Engineer: The target is toxin YhaV from Escherichia coli O6:H1: MDFPQRVNGWALYAHPCFQETYDALVAEVEALKGKDPENYQRKAATKLLAVVHKVIEEHITVNPSSPAFRHGKSLGSGKNKDWSRVKFGAGRYRLFFRYSEKEKVIILGWMNDENTLRTYGKKTDAYTVFSKMLKRGHPPADWESLTQETEESH

The starting design is a 63-residue minibinder: MPTREDRIEFFEFMLEPYEKKLELYIDLVESGAKDVESYERILRAIERAARRIVRFYERYFAR

This is the structural model for those sequences.
Amino acid sequence: MDFPQRVNGWALYAHPCFQETYDALVAEVEALKGKDPENYQRKAATKLLAVVHKVIEEHITVNPSSPAFRHGKSLGSGKNKDWSRVKFGAGRYRLFFRYSEKEKVIILGWMNDENTLRTYGKKTDAYTVFSKMLKRGHPPADWESLTQETEESH
Amino acid sequence: MPTREDRIEFFEFMLEPYEKKLELYIDLVESGAKDVESYERILRAIERAARRIVRFYERYFAR
């Protein structure tokens, strides 16, 4: 799917941190398709991409304020508490996002993947990784900075 | 402004997915695949990644 676009009445954006992991997954699926167009849909990466799209189209953009998307204190406290996340892929993956009900905007911030494991180590969980990313400001934890970087990227 | 160390770390974070996309493209070429659409979509992902890296460099390293 392309960003930005409108989905279920929300203006849906991808922050560069999310766009990087999303594009890597798309590239992996396209490579699998090119090598084996008859069987690529059985591959784990292809199924994962389908779940990512389903999560966005059927869960996040349907009701982004759902309590099911609250992470409690897994990212610590303070401004990080305002981040929402959806769990998917038998609990192996998290997609982190923020939204504004007033503006009807959703910004996809990041999701973990195999490249995350390569960068931060295979034993590091998605909450630990994203907390470290937020501490460094990539993506920014505050709404105004997040929106500005996201707008600048499109 | 992020520290110099933070800027370097994030720059490296952007390079790893870029390198992976190059590897995927090369592997596809070596496989002999004929699906032009798959090649084009991977090249577009490489182009987007390169543009993001350049924008980050211009913001935090260029003088």
């Amino acid at each position: 799917m392309d960003f930005p676009q409108r989905v279920n009445g929300w203006a849906l954006y991808a922050h560069p941190c999310f766009q990087e992991t999303y594009d890597a997954l798309v590239a992996e699926v396209e490579a699998l398709k090119g090598k084996d167009p008859e069987n690529y849909q059985r591959k784990a990466a292809t199924k994962l991409l389908a779940v990512v799209h389903k999560v966005i189209e059927e869960h996040i953009t349907v009701n982004p304020s759902s309590p099911a998307f609250r992470h409690g204190k897994s990212l610590g406290s303070g401004k990080n508490k305002d981040w929402s996340r959806v769990k998917f892929g038998a609990g192996r993956y998290r997609l982190f996002f923020r939204y504004s009900e007033k503006e009807k905007v959703i910004i996809l911030g990041w999701m973990n993947d195999e490249n995350t494991l390569r960068t931060y180590g295979k034993k590091t969980d998605a909450y630990t990784v994203f907390s470290k990313m937020l501490k460094r400001g990539h993506p920014p934890a505050d709404w105004e900075s997040l929106t500005q970087e996201t707008e600048e990227s499109h | 402004m992020p520290t110099r160390e933070d800027r370097i770390e994030f720059f490296e974070f952007m390079l790893e997915p870029y390198e992976k996309k190059l590897e995927l493209y090369i592997d596809l070429v070596e496989s002999g695949a004929k699906d032009v659409e798959s090649y084009e979509r991977i090249l577009r992902a490489i182009e987007r990644a390169a543009r993001r890296i350049v924008r980050f460099y211009e913001r935090y390293f260029a003088r």

Analyst: All structures and binding effects discussed here are computed, not measured.

Engineer: The first trial is p.Phe10Gln + p.Lys21Phe, in the binder's first helix. Phe10 rests against target Cys17 and His138, while Lys21 forms a salt bridge with target Glu20 and touches Asp23. The pair would impair recognition of the target. True?

Analyst: Not true; predicted recognition stays steady, and the starting design remains the running best. The pose shifts, with Gln10 keeping target His138 and Phe21 meeting target Asp23 and Ala24. New packing may offset the lost salt bridge, but the mutations' effects cannot be separated.

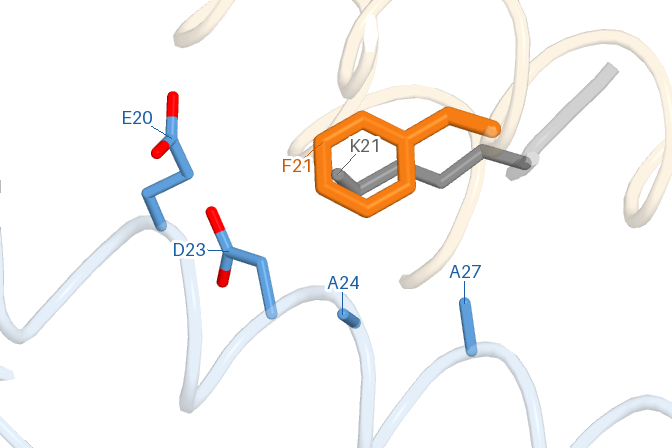
The p.Lys21Phe site with target Glu20, Asp23, Ala24 and Ala27, showing the old side chain in gray, the new in orange and target residues in blue. The close-ups each come from a single predicted structure, whose polar contacts are dashed; the discussion ignores those that don't recur across predictions.

Engineer: Binder Ser38, in the second helix, touches target Glu30 and hydrogen-bonds to the backbone of Glu30 and Gly34. Is the binder worse after p.Ser38Thr than the running best?

Analyst: Yes, it is predicted to bind far worse, so serine stays. No reliable pose emerges, leaving no contacts to explain why one added methyl group costs so much.

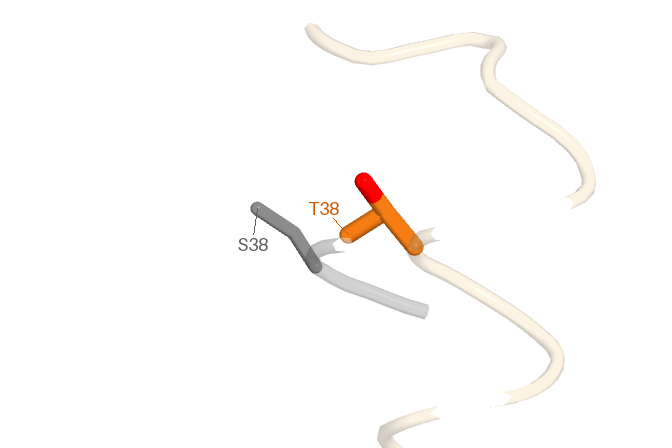
The p.Ser38Thr site, with the old binder laid onto the new pose and no target residue near enough to draw.

Engineer: Leu28, in the binder's first helix, lies against target Ala31, Gly34 and Lys35. What happens to binding with p.Leu28Val?

Analyst: Predicted binding deteriorates, and leucine is retained. The binder cannot be placed with confidence. Valine is shorter and less suited to a helix, so it may fail to reach this shallow patch.

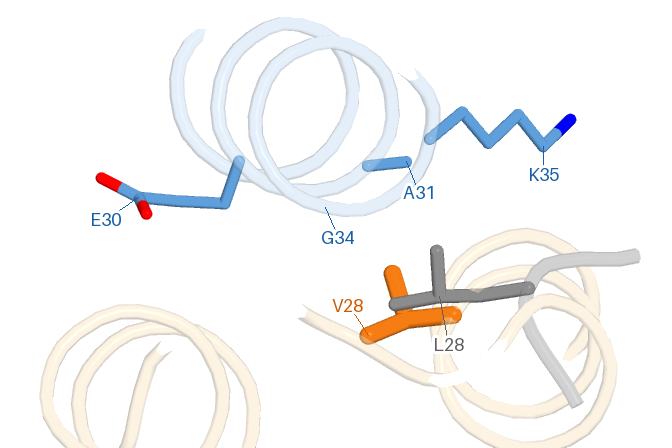
The p.Leu28Val site with target Glu30, Ala31, Gly34 and Lys35.

Engineer: Back to binder Lys21, which pairs with target Glu20 and touches Asp23. Does p.Lys21Trp give better affinity than the running best has?

Analyst: No, far poorer predicted affinity, and the mutation is dropped. The pose is uncertain. Since phenylalanine is tolerated here alongside p.Phe10Gln, tryptophan's greater bulk seems a likelier cause than the lost charge alone.

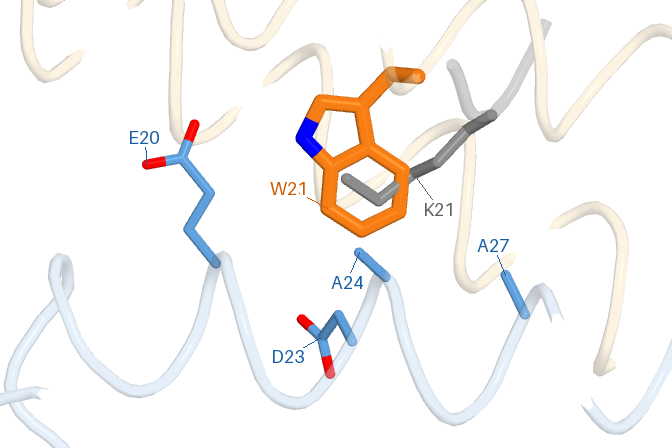
The p.Lys21Trp site with target Glu20, Asp23, Ala24 and Ala27.

Engineer: Leu24, in the binder's first helix, nestles against target Ala27, Glu28 and Ala31. Assess whether p.Leu24Asn is likely to gain or lose affinity.

Analyst: It is expected to lose a great deal, so Leu24 stays. No dependable complex is predicted. The target's two alanines offer a nonpolar surface, which probably suits leucine much better than a polar amide.

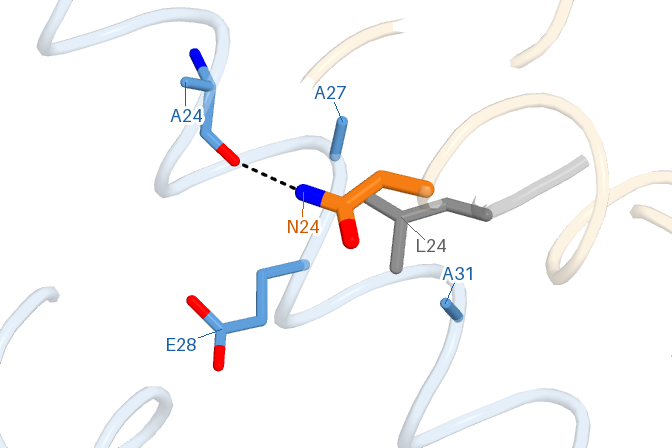
The p.Leu24Asn site with target Ala24, Ala27, Glu28 and Ala31.

Engineer: Binder Glu16, also in the first helix, hydrogen-bonds to target Thr119. The mutation p.Glu16Asn would impair recognition. True?

Analyst: Not true; predicted recognition improves greatly, making this the running best. Asn16 lies against target Arg118. Binder Phe10, Ala45 and Arg48 gain contacts with target Arg136, Asp23 and Gln19 respectively, while binder Asp6 and Glu9 lose their packing against Arg136. A shorter, neutral side chain may let both helices settle more favorably.

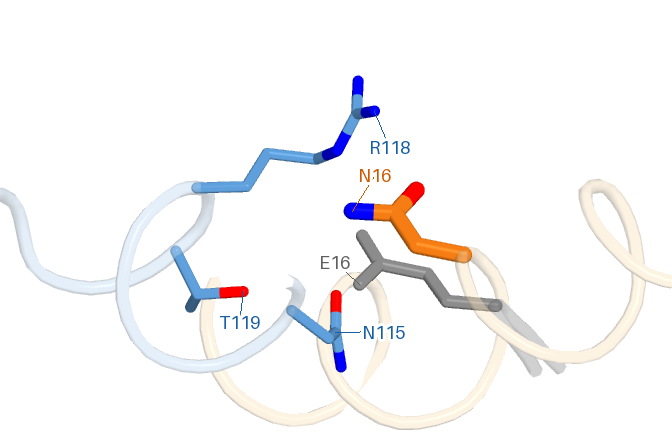
The p.Glu16Asn site with target Asn115, Arg118 and Thr119.

Engineer: With Asn16 carried forward, first-helix Phe13 contacts target Asn115, Thr119 and Tyr120, and its backbone hydrogen-bonds to Asn115. Is the binder worse after p.Phe13Met?

Analyst: No, it is predicted to bind about the same, and the running best stands. Met13 keeps the backbone bond and the packing against target Thr119 and Tyr120, suggesting that a sizeable hydrophobic side chain suffices without a ring.

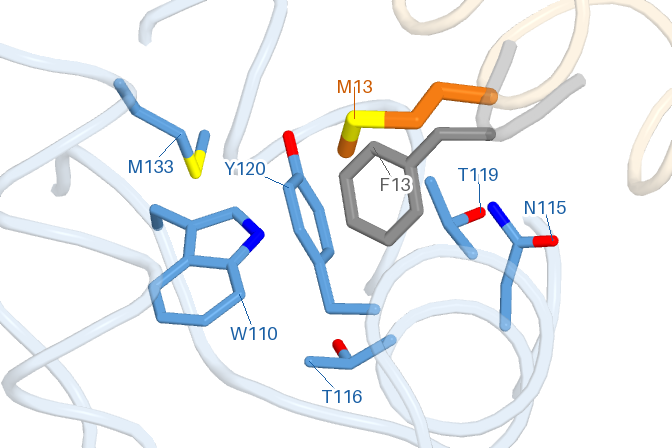
The p.Phe13Met site with target Trp110, Asn115, Thr119, Tyr120 and Met133.

Engineer: Ala49, in the binder's second helix, only grazes target Glu20. What happens to binding with p.Ala49Lys?

Analyst: Modelled binding deteriorates sharply, so alanine stays. There is no trustworthy pose to inspect. Lysine could in principle pair with that glutamate, but the position may lack room for a long side chain.

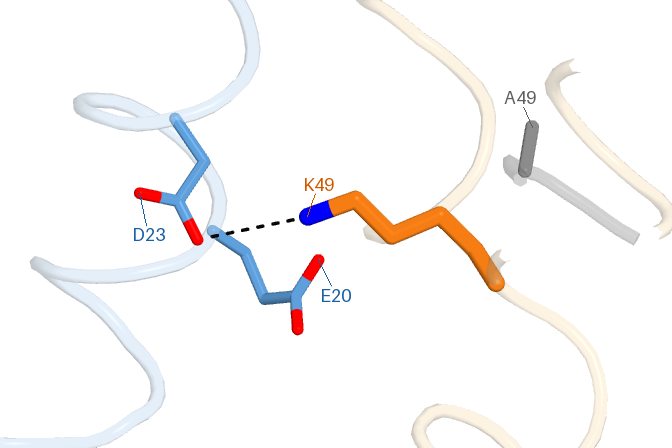
The p.Ala49Lys site with target Glu20 and Asp23, the old binder laid onto the new pose.

Engineer: Arg59, near the end of the same helix, forms a salt bridge with target Glu149. Does p.Arg59Tyr give better affinity?

Analyst: No, computed affinity is far poorer, and arginine is kept. Tyr59 hydrogen-bonds to target Gln148 and touches Glu152, while distant binder Leu28 and Ala33 lose contacts with target Ala31 and Gly34. This acidic stretch of the target probably prefers a positive partner.

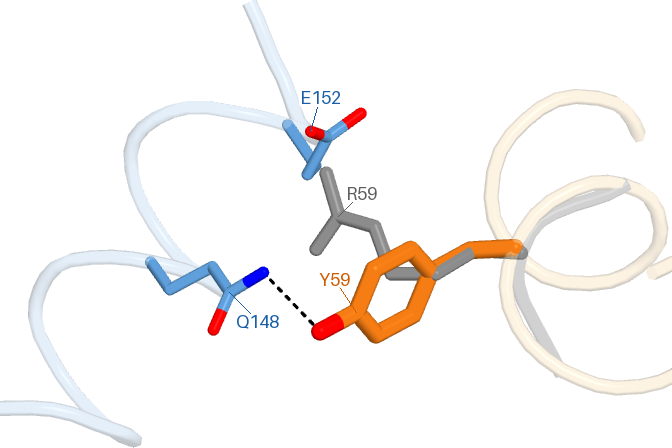
The p.Arg59Tyr site with target Gln148 and Glu152, the old binder laid onto the new pose.

Engineer: Asp35, in the loop between the binder's helices, brushes target Lys33 and Gly34. Is p.Asp35Glu likely to gain or lose affinity?

Analyst: Likely neither; predicted affinity holds, and the running best is unchanged. Glu35 only skims target Lys33, with contacts both gained and lost elsewhere. Keeping the same charge at a marginal position plausibly changes little.

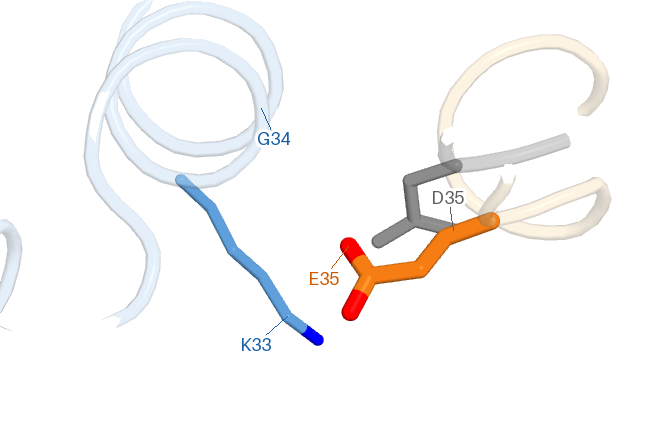
The p.Asp35Glu site with target Lys33 and Gly34.

Engineer: Arg52, in the binder's second helix, touches target Pro16 and forms salt bridges with Glu20 and Asp23. Recognition would suffer with p.Arg52Tyr. True?

Analyst: Not true; modelled recognition stays steady, though the mutation is not adopted. Tyr52 still touches target Pro16 and hydrogen-bonds to His138. That bond, with new contacts such as binder Phe13 against target Trp110, may compensate for the salt bridges.

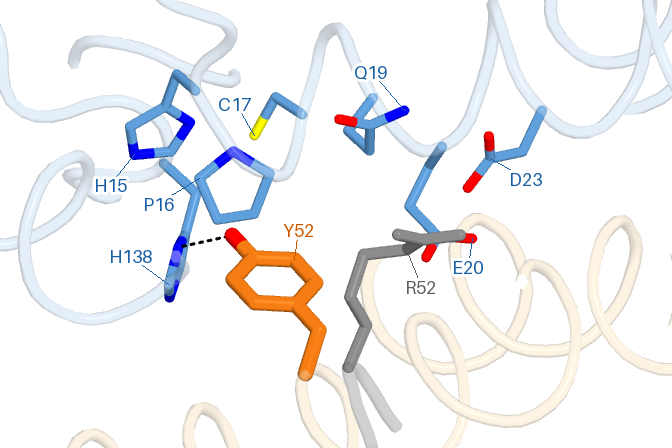
The p.Arg52Tyr site with target residues including Pro16, Glu20, Asp23 and His138.

Engineer: Lys20, in the binder's first helix, has no consistent contact with the target. Is the binder worse after p.Lys20Arg?

Analyst: No, it is predicted to bind slightly better and becomes the running best. Arg20 forms a salt bridge with target Glu28, probably because its longer reach and broad guanidinium group engage the carboxylate more readily.

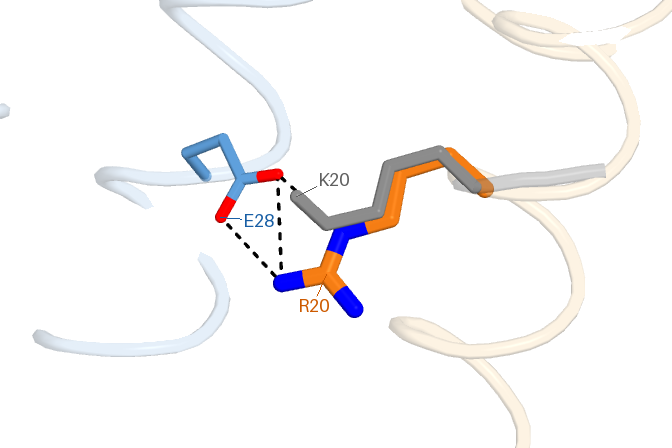
The p.Lys20Arg site with target Glu28.

Engineer: The binder now carries Asn16 and Arg20, and its Leu24 still covers target Ala27, Glu28 and Ala31. What happens to binding with p.Leu24Ser?

Analyst: Predicted binding deteriorates severely, so leucine remains. Ser24 reaches only target Ala27, and binder Phe13 loses its hold on target Asn115. Together with the asparagine result, this suggests that position 24 needs hydrophobic bulk.

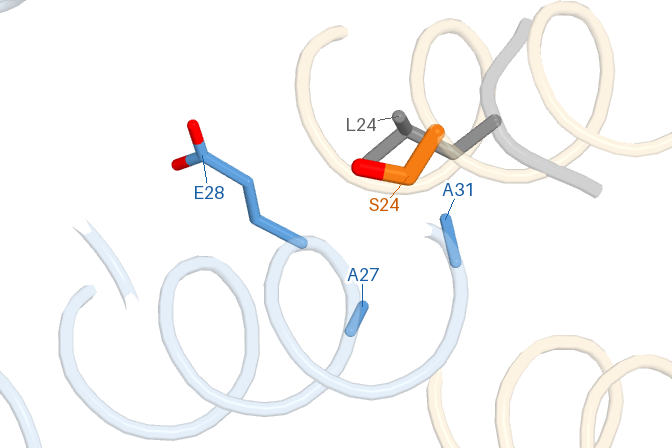
The p.Leu24Ser site with target Ala27, Glu28 and Ala31.

Engineer: Binder Ser31, at the end of the first helix, touches target Lys35, and binder Ala33, in the loop, sits against target Gly34. Does p.Ser31Glu + p.Ala33Tyr give better affinity?

Analyst: No, much poorer predicted affinity, and neither mutation is kept. The binder's placement becomes uncertain. Tyrosine might crowd the close approach to the target's glycine, but either mutation or both could be responsible.

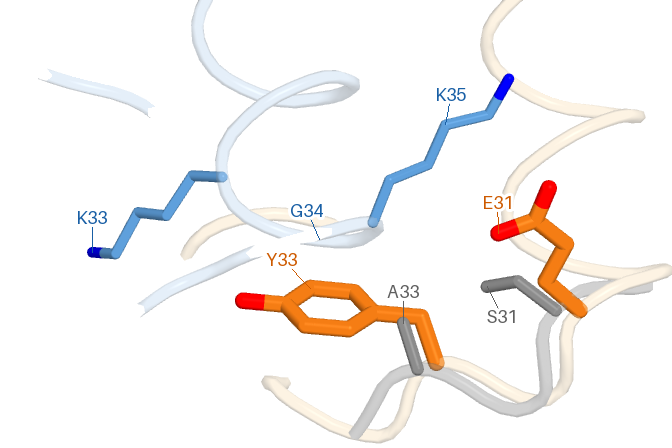
The p.Ser31Glu + p.Ala33Tyr sites with target Lys33, Gly34 and Lys35.

Engineer: Binder Arg20 pairs with target Glu28. Assess whether p.Arg20Gly is likely to gain or lose affinity.

Analyst: It is expected to lose heavily, so Arg20 stays. Gly20 makes no lasting contact, and binder Phe13 again parts from target Asn115. Lysine also lacks the salt bridge at only a slight cost, so glycine probably does further harm by loosening the helix.

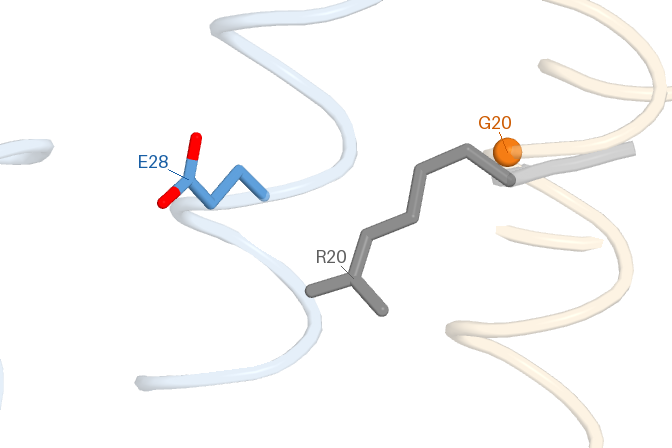
The p.Arg20Gly site with target Glu28.

Engineer: Binder Asp6, early in the first helix, just brushes target Arg136. Binder Ser38 touches target Glu30 and hydrogen-bonds to its side chain and backbone. The pair p.Asp6Glu + p.Ser38Ile would impair recognition. True?

Analyst: Not true; predicted recognition improves, and both mutations join the running best. Glu6 still only brushes target Arg136, while Ile38 lies against target Glu30 and Lys33. Binder Phe13 gains target Trp110 and Met133, and binder Met14 gains target His138. Added nonpolar packing may outweigh the lost hydrogen bonds, but neither mutation can be credited alone, and the contrast with threonine at position 38 remains unexplained.

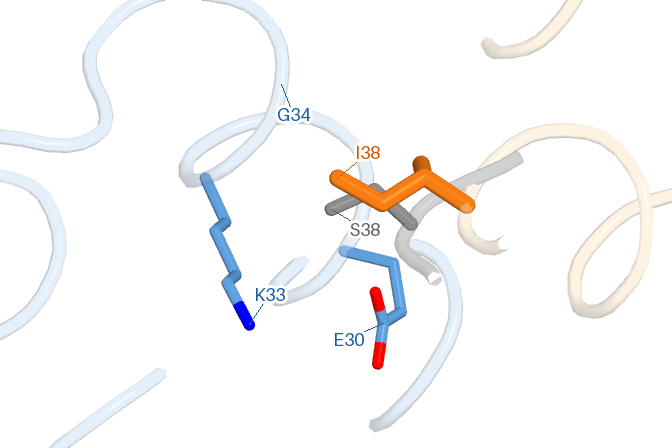
The p.Ser38Ile site with target Glu30, Lys33 and Gly34.

Engineer: Tyr60, late in the binder's second helix, hydrogen-bonds to the backbone of target Arg136. Is the binder worse after p.Tyr60His?

Analyst: Probably yes, though the prediction leaves some doubt, and tyrosine stays. His60 makes only glancing contact with target Arg136, Gly137 and His138. It may be too short to make the bond that tyrosine supplies.

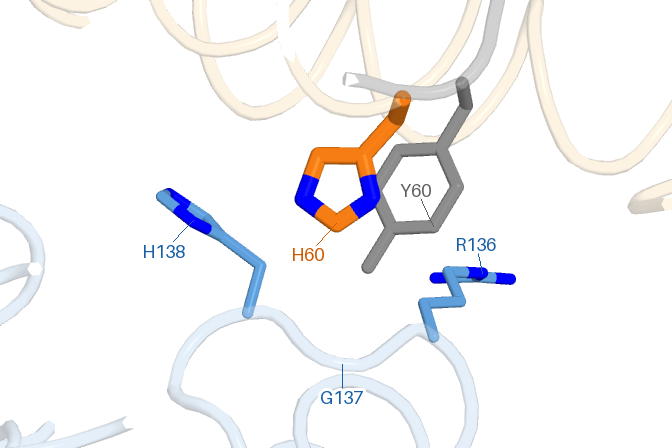
The p.Tyr60His site with target Arg136, Gly137 and His138.

Engineer: Asp27, in the binder's first helix, forms a salt bridge with target Lys35. What happens to binding with p.Asp27Ser?

Analyst: Computed binding deteriorates, so aspartate is retained. Ser27 hydrogen-bonds to the same lysine, but a neutral hydroxyl is probably a weaker partner than a carboxylate. Binder Phe13 and Met14 also lose their contacts with target Trp110 and His138.

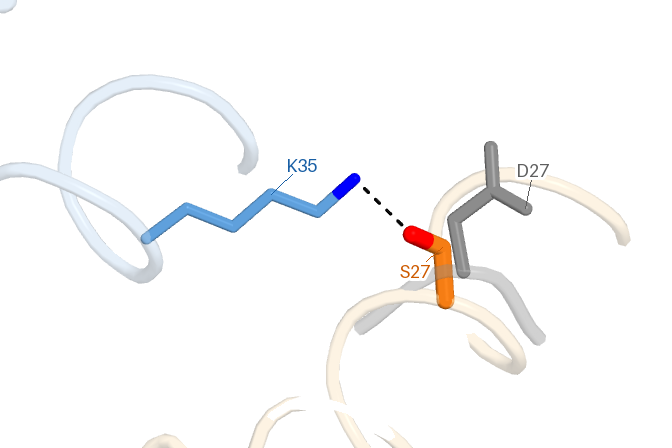
The p.Asp27Ser site with target Lys35.

Engineer: Which design is best overall?

Analyst: The one carrying p.Asp6Glu + p.Glu16Asn + p.Lys20Arg + p.Ser38Ile, which has a confidently modelled interface and is predicted to bind far better than the start: MPTREERIEFFEFMLNPYERKLELYIDLVESGAKDVEIYERILRAIERAARRIVRFYERYFAR

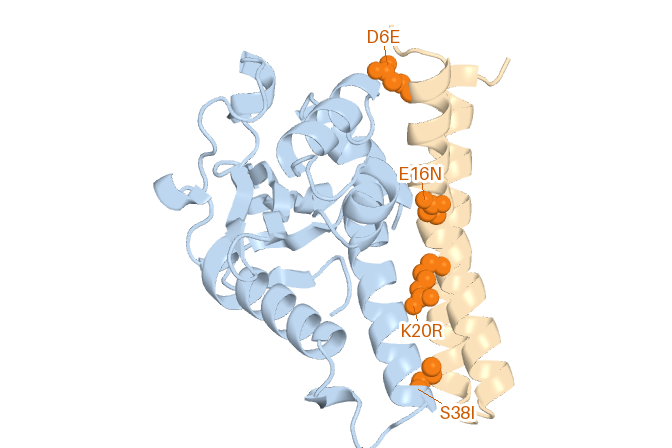
The whole final complex, with the target in pale blue, the binder in pale orange and side chains that differ from the start as orange spheres.

Engineer: What does this target want from a binder?

Analyst: The predictions favor hydrophobic cover of two patches. Binder Leu24 and Leu28 lie over target Ala27, Ala31 and Gly34, while binder Phe13, for which methionine can substitute, sits among target Trp110, Tyr120 and Met133.

Around these, they favor complementary charges: binder Arg20 with target Glu28, binder Asp27 with target Lys35, and binder Arg59 with target Glu149. Not every salt bridge seems essential, since binder position 52 accepts tyrosine. Elsewhere on the binder, they strongly prefer asparagine to glutamate at 16, and favor Ile38 together with Glu6, and probably tyrosine at 60.

The binder changes they count against are small polar residues at 24, valine at 28, glycine at 20, tryptophan at 21, threonine at 38, lysine at 49, Glu31 combined with Tyr33, and the neutral replacements tried at 27 and 59.